Engineer: How does a small helical binder hold a surface that mixes greasy side chains with charges and exposed backbone? That is the problem posed by this site on cytokinin riboside 5'-monophosphate phosphoribohydrolase from Staphylococcaceae.

The target sequence is MSVQSLTIYCGAKSGNNPNFKKAAYQVGIDAARLNKTIVYGGGATGLMGAVADGVLSENGKVIGVMPRFLTEQEIAHSKVQDMRIVETMHERKMELEQLGDAIIMLPGGAGTLEEFFEVFTWGQIGLHQKPIGILNVDGYFDHLKALIINAINAGFLEERYLNMLFFKDNLVDMLESFDSYEPVAVRNFHDLK

The starting 63-residue minibinder is SEFEEVVRFYVDLFRDNGYSHVTVDEMRRLLREFREKNGLSLEEVVGKYHREFVRYVLEEILR

Modelled complex:
């Protein structure tokens, strides 16, 4: 598959481990140097801002997607030139998914996890066939991985959907994994017969 | 009927994935609308237009 754009979900805060912000900034740098476009929520703070700043430091391309009501609250990144304005948070989420060829989650809180699980669910119902990378900075997502495996073992999640997820600690290795990704077959009407 | 079986499939698909408020009547309407607007058979919807129909449903229920 040809991955040219990457949608990033990450925290609006930086967290308490300086490696979170370093990793987010480095993702931006690496994406720009590899000529990949970053698509993100358009914010200027925390890991969101760090990713965008990394792209801009290397004169790369970044697209922000932001609902109108948040632009009025001065949280939009002022140096991101391609800012796509939508009217609702649901429209923001749909646009973020649509613009990326692959999706990558960096560390974040409940909002980041909500975005991840929603796009993971969207892959399972067949909205997209995209790989989902999880940038596991210093093991931040070890317990998420364990929870997903537990959901499979408990019968709430089909094992095949784990193949959509790639836990790596740097962008380069993650993109190499995406090159070999074969889309997971989704549930279809004829399987019921 | 096959039409109602497809409606049920999509209702179950969405409900099993957390969209618990999707109703049979709503899905029936959306499937009928999508087919009429695009000139598609049921087989085309469940086959090569599955993604497009899922997107159509999501755009309606997430508004």
């Amino acid at each position: 598959m040809s991955v040219q754009s990457l949608t990033i979900y990450c925290g609006a805060k930086s967290g308490n481990n300086p490696n979170f912000k370093k990793a987010a900034y480095q993702v931006g740098i690496d994406a720009a140097r590899l000529n990949k476009t970053i698509v993100y929520g358009g914010g200027a703070t925390g890991l969101m801002g760090a990713v965008a700043d990394g792209v801009l430091s290397e004169n790369g391309k970044v697209i922000g997607v932001m609902p109108r009501f948040l632009t009025e609250q001065e949280i939009a990144h002022s140096k991101v030139q391609d800012m796509r304005i939508v009217e609702t948070m649901h429209e923001r989420k749909m646009e973020l998914e649509q613009l990326g060829d692959a999706i990558i989650m960096l560390p974040g809180g409940a909002g980041t996890l909500e975005e991840f699980f929603e796009v993971f669910t969207w892959g399972q119902i067949g909205l997209h066939q995209k790989p989902i990378g999880i940038l596991n900075v210093d093991g931040y997502f070890d317990h998420l991985k364990a929870l997903i495996i537990n959901a499979i073992n408990a019968g709430f999640l089909e094992e095949r959907y784990l193949n959509m997820l790639f836990f790596k600690d740097n962008l380069v290795d993650m993109l190499e994994s995406f090159d070999s990704y074969e889309p997971v077959a989704v549930r279809n009407f004829h399987d019921l017969k | 009927s096959e039409f109602e079986e497809v409606v049920r499939f999509y209702v179950d698909l969405f409900r099993d994935n957390g969209y618990s408020h999707v109703t049979v009547d709503e899905m029936r309407r959306l499937l009928r609308e999508f087919r009429e607007k695009n000139g598609l058979s049921l087989e085309e919807v469940v086959g090569k237009y599955h993604r497009e129909f899922v997107r159509y449903v999501l755009e309606e229920i997430l508004r």

Analyst: It has to cover nonpolar surface without stranding polar groups. Every structure and binding outcome here is computed, with nothing made or measured.

Engineer: Take R55A, in the binder's third helix. Is predicted binding stronger or weaker?

Analyst: Neither; about equal. R55 forms a salt bridge with target E97 and rests against L127, while alanine only grazes M94 and L127. The bridge seems dispensable in this design, and R55 stays.

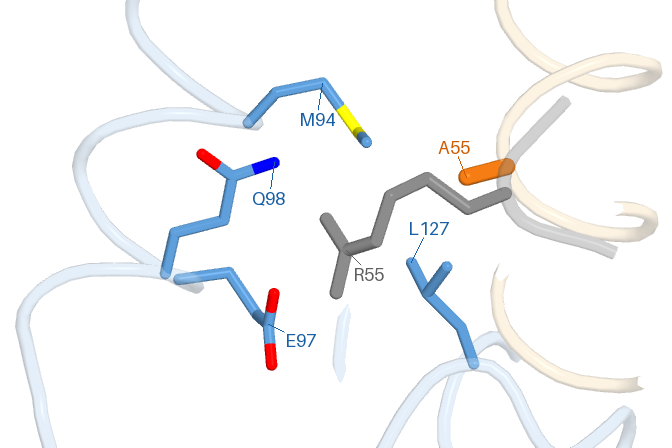
R55A beside target M94, E97, Q98 and L127, with the old side chain gray, the new one orange and target residues blue. In every panel, a dashed line is a polar contact in that particular model; only those that persist from model to model count as bonds in the text.

Engineer: Tell me whether L58K+E59Q, further along that helix, affects binding.

Analyst: It seems to: predicted binding weakens, and no reliable pose emerges. L58 lies against target W122, I125 and L127, whereas E59 only brushes M94. A charge in that greasy patch may be costly, but the swaps aren't separated. Both are dropped.

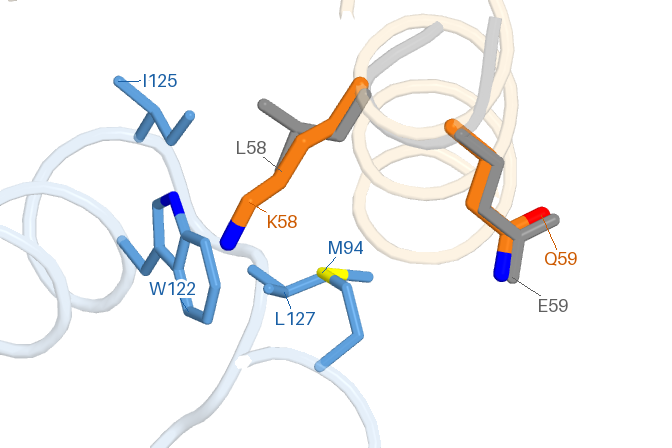
L58K+E59Q laid onto the earlier design's pose, near target M94, W122, I125 and L127.

Engineer: How does N17F+H50E fare against the starting design?

Analyst: It fares better in the prediction and becomes the best design so far. In the first helix, F17 keeps asparagine's contacts with target T121 and I125 and adds Q124, plausibly covering more nonpolar surface. In the third, E50 trades histidine's hydrogen bond to the I125 backbone for one to N188. Either swap could contribute.

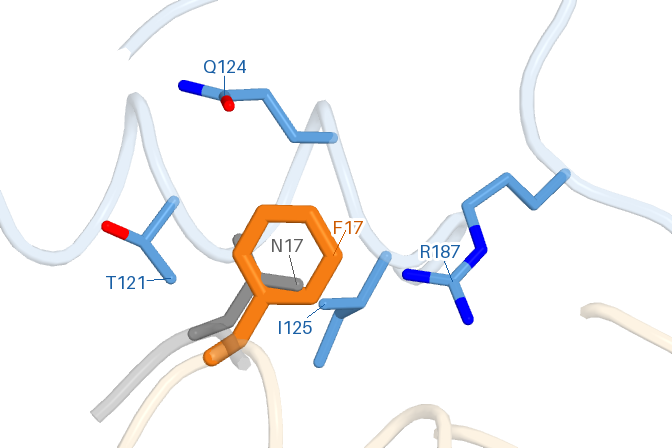
N17F with target T121, Q124, I125 and R187.

Engineer: Is F9I, in the first helix, a stronger binder?

Analyst: No, it's predicted to be far weaker, with no dependable pose. F9 nestles against target R187, N188, F189 and L192. Isoleucine is also hydrophobic, so the ring's breadth and flatness probably matter. F9 stays.

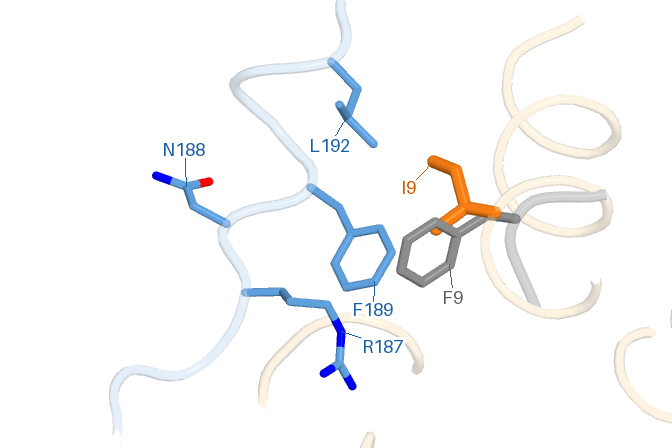
F9I with target R187, N188, F189 and L192.

Engineer: Pick the word for V54K+E60Q, both in the third helix: stronger or weaker?

Analyst: Stronger, as modelled, and both carry forward. V54 leans on target I125 and L127; lysine instead lies along G126 and hydrogen-bonds to the I125 backbone. Its amine suits an exposed carbonyl. Position 60 has no lasting contact either way, making K54 the likelier cause, though it isn't isolated.

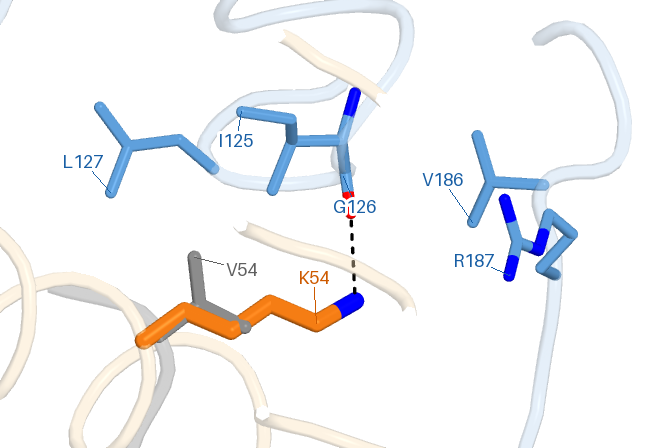
V54K with target I125, G126, L127, V186 and R187.

Engineer: Does L62M, near the binder's C-terminus, affect binding?

Analyst: It doesn't appear to in the prediction. Both side chains rest on target H90, and binder E50 loses its hydrogen bond to N188 without evident cost. L62 stays.

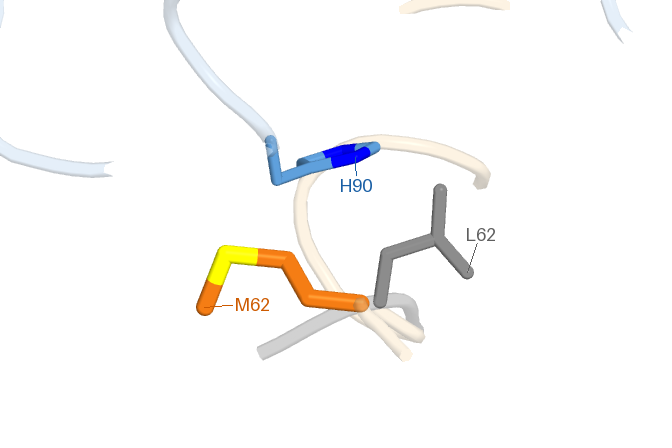
L62M beside target H90.

Engineer: How does L58V compare with the best design so far?

Analyst: It's predicted to fare about equally. Valine keeps leucine's contacts with target M94, W122 and L127 and adds a backbone hydrogen bond to H90. The smaller hydrophobe seems to fit, but isn't adopted here.

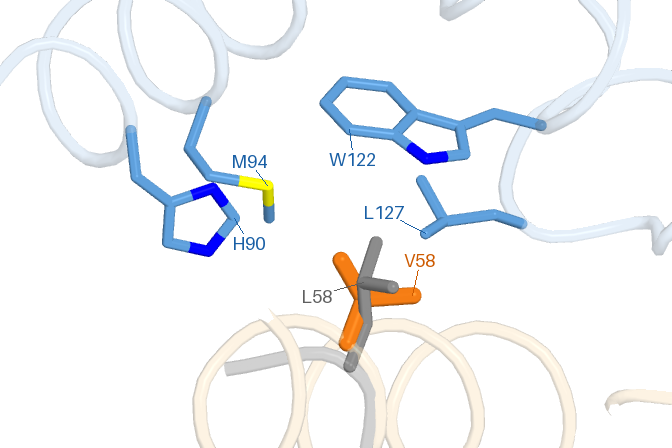
L58V with target H90, M94, W122 and L127.

Engineer: Is the reversion F17N a stronger binder?

Analyst: No, computed binding is far weaker. F17 spans target T121, Q124 and I125, while asparagine touches only I125. This lone swap shows that the ring matters, probably by covering surface that a short amide cannot. F17 stays.

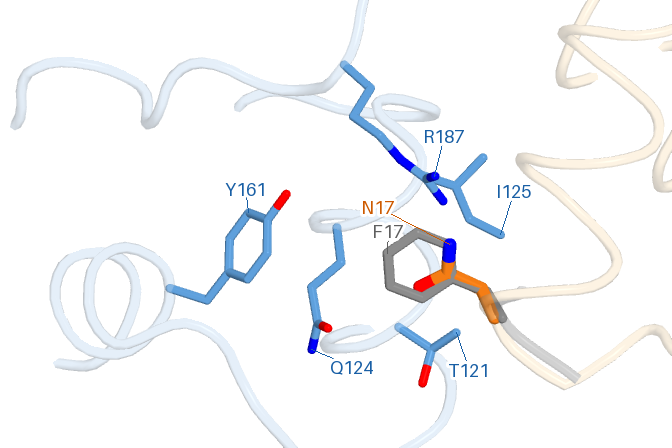
F17N with target T121, Q124, I125, Y161 and R187.

Engineer: Stronger or weaker for Y19W+E43Y, both in binder loops?

Analyst: Much weaker, by prediction, so neither is kept. Y19 hydrogen-bonds to target W122 and touches I125; tryptophan lies against T121, W122 and I125 but lacks that bond. Y43 gives up glutamate's hydrogen bond to H190, and binder E50 loses its bond to N188. Added bulk apparently doesn't repay the lost polar links, though the blame can't be divided.

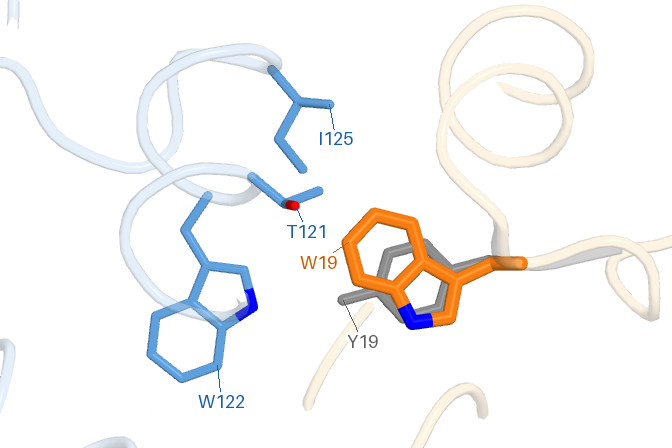
Y19W with target T121, W122 and I125.

Engineer: Tell me whether V6F+R35L+E59M, a swap in each helix, affects binding.

Analyst: It seems to: modelled binding improves, and all three carry forward. F6, like valine, meets target F189, now ring against ring, and binder Y10 gains contact with F189 and a hydrogen bond to its backbone. M59 settles against M94, which glutamate only skims. Position 35 makes no lasting contact before or after. Better nonpolar packing is plausible, but no single swap earns the credit.

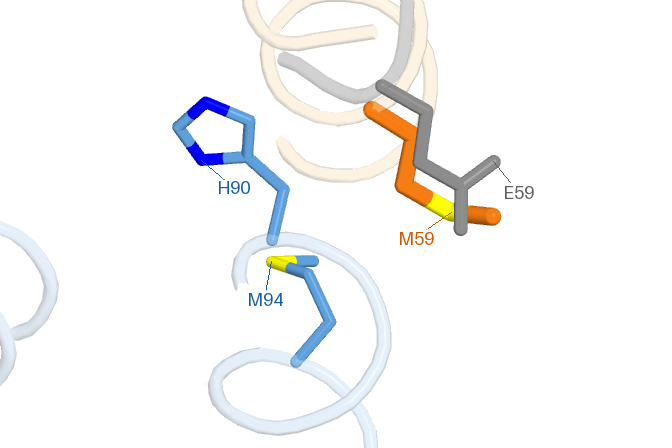
E59M with target H90 and M94.

Engineer: How does F6Q+D12N+R55T fare?

Analyst: Far worse in the prediction, with no trustworthy pose, so it is discarded. It removes F6's ring from target F189, D12's slight touch on R187, and R55's links to E97 and L127. Since R55A is tolerated earlier, I suspect polar Q6, but that is inference.

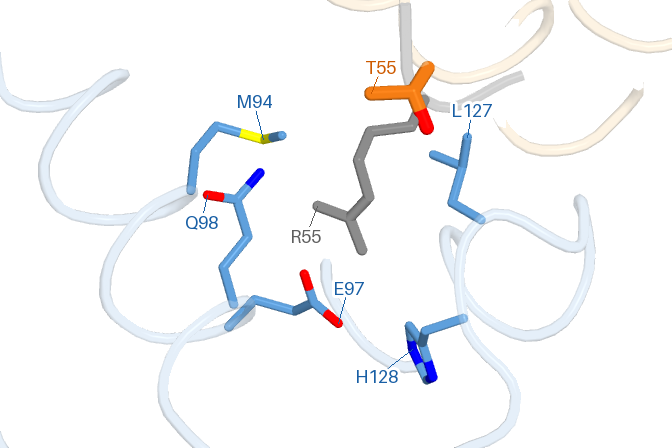
R55T with target M94, E97, Q98, L127 and H128.

Engineer: Is F6R+Y19L a stronger binder?

Analyst: No, it's expected to be much weaker, and its placement is uncertain. Arginine replaces the ring against target F189 with a charge, and leucine has no hydroxyl for Y19's bond to W122. Either could hurt, and neither is kept.

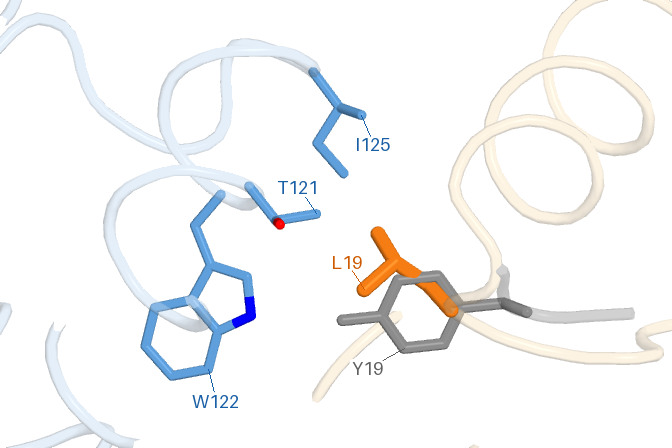
Y19L with target T121, W122 and I125.

Engineer: On the current background, is L62M stronger or weaker?

Analyst: Neither; predicted binding is about equal. Methionine sits more fully against target H90 and W122, which leucine now only grazes, but the closer contact brings no clear gain. L62 remains.

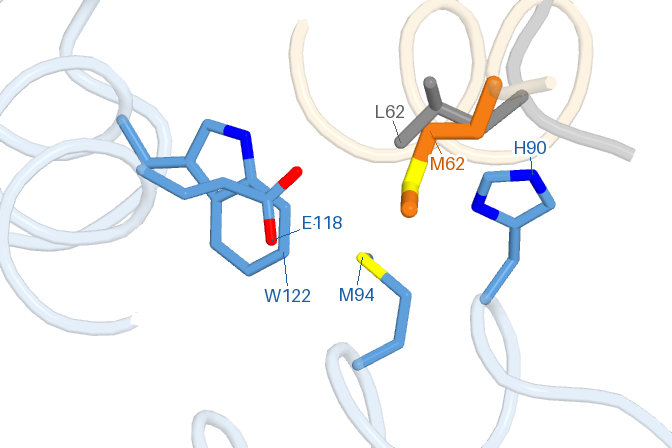
L62M with target H90, M94, E118 and W122.

Engineer: Does G47N, in the loop before the third helix, affect binding?

Analyst: Not appreciably, as computed. Glycine brushes target H190, and asparagine finds no steady partner. Binder Y10 also loses its hold on F189, so that contact may be optional. G47 stays.

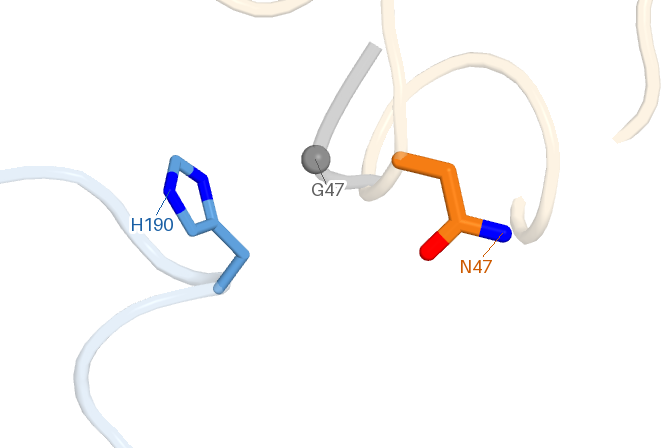
G47N beside target H190.

Engineer: How does F6V+L62M fare against the best design so far?

Analyst: It fares worse in the model and is dropped. V6 still touches target F189, but binder Y10 no longer does. M62 meets H90 and W122, adding a backbone hydrogen bond to H90. Because L62M alone is neutral on this background, the loss points to F6V, whose smaller side chain presumably covers F189 less well.

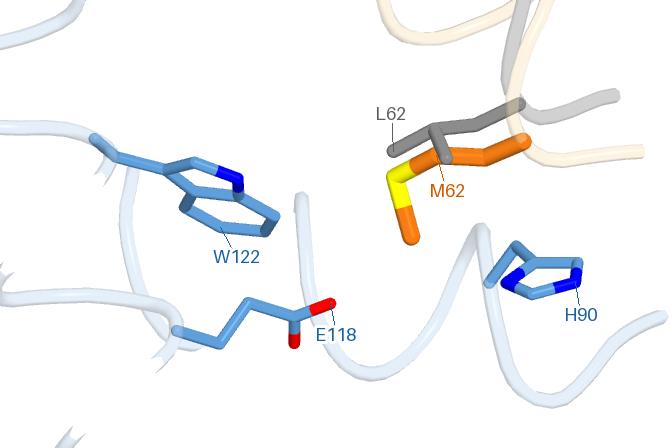
L62M with target H90, E118 and W122.

Engineer: Is E2N+F17M+K54R a stronger binder?

Analyst: No, it's predicted to be far weaker. In the first helix, N2 loses glutamate's salt bridge to target K193 and most of its contact with F189. M17 touches the same residues as F17, without a ring. R54 keeps hydrogen bonds to N188 and the I125 backbone, but loses lysine's bond to the R187 backbone and its packing on I125. Any of these could matter, and none is kept.

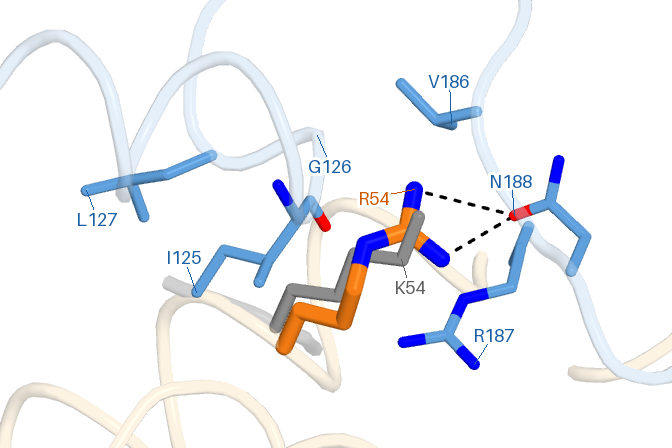
K54R with target I125, G126, L127, V186, R187 and N188.

Engineer: Pick the word for E2D+F6H+E50Y: stronger or weaker?

Analyst: Far weaker, in the prediction, and it is set aside. D2 keeps the bridge to target K193 but leaves F189, which H6 meets with a more polar ring. Y50 retains only contact with N188, losing glutamate's hydrogen bonds to H190 and the F189 and H190 backbone. Each swap plausibly loosens the grip around F189, so their shares are unknown.

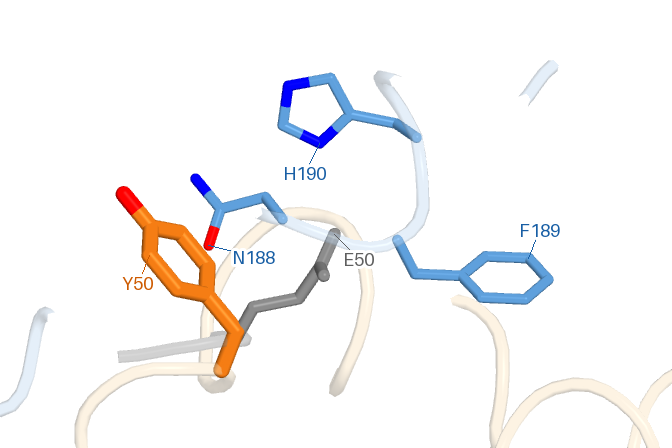
E50Y with target N188, F189 and H190.

Engineer: Tell me whether L58V affects binding on this background.

Analyst: It seems to: predicted binding improves, and it is kept. Leucine now touches only target W122 and L127. Valine holds those and adds M94 and a backbone hydrogen bond to H90, while binder F17 reaches Y161. With the earlier L58V, leucine already has M94, which may be why that swap gains nothing.

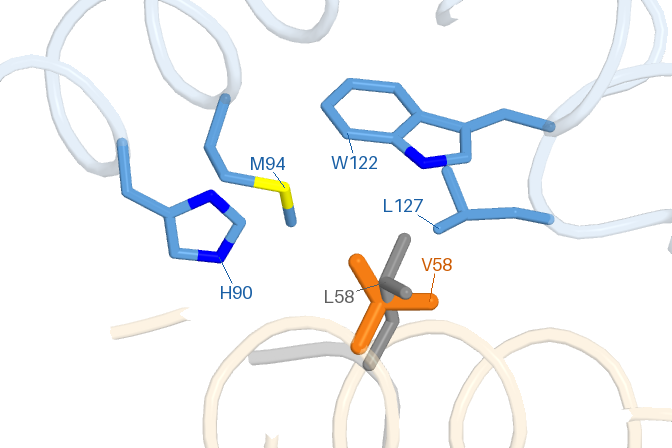
L58V with target H90, M94, W122 and L127.

Engineer: Which design comes out best overall?

Analyst: That last variant, carrying V6F+N17F+R35L+H50E+V54K+L58V+E59M+E60Q. It is predicted to bind far better than the start, with a confidently modelled interface.

Its sequence is SEFEEFVRFYVDLFRDFGYSHVTVDEMRRLLREFLEKNGLSLEEVVGKYEREFKRYVVMQILR

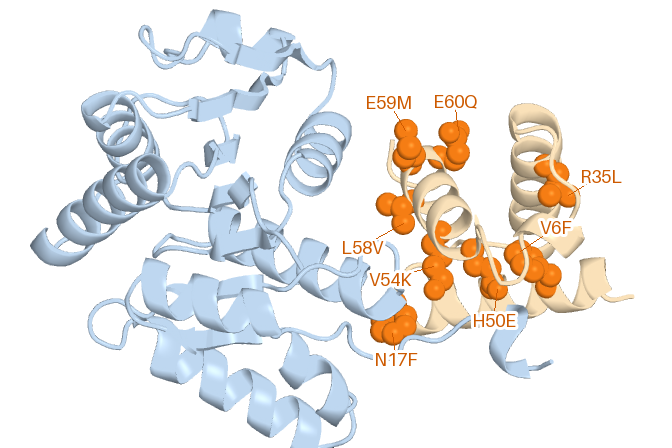
The whole final complex, target pale blue and binder pale orange, with side chains that differ from the start as orange spheres.

Engineer: So what does this target want from a binder?

Analyst: The predictions favor aromatic rings along the binder's first helix: F6 and F9 around target F189, and F17 across T121, Q124 and I125. On the third helix, they favor compact, nonpolar V58 against M94, W122 and L127. With less certainty, since these positions change only in combination, they favor M59 against M94 and well-placed polar groups: binder E2 toward K193, Y19 toward W122, E50 toward H190 and nearby backbone, and K54 toward the I125 and R187 backbone.

They argue against replacing those rings with smaller or polar side chains, and probably against a charge at binder position 58 or trading hydrogen bonds for bulk. The swaps tried alone at binder positions 47, 55 and 62 change little, so an extra contact at the edge need not improve predicted binding.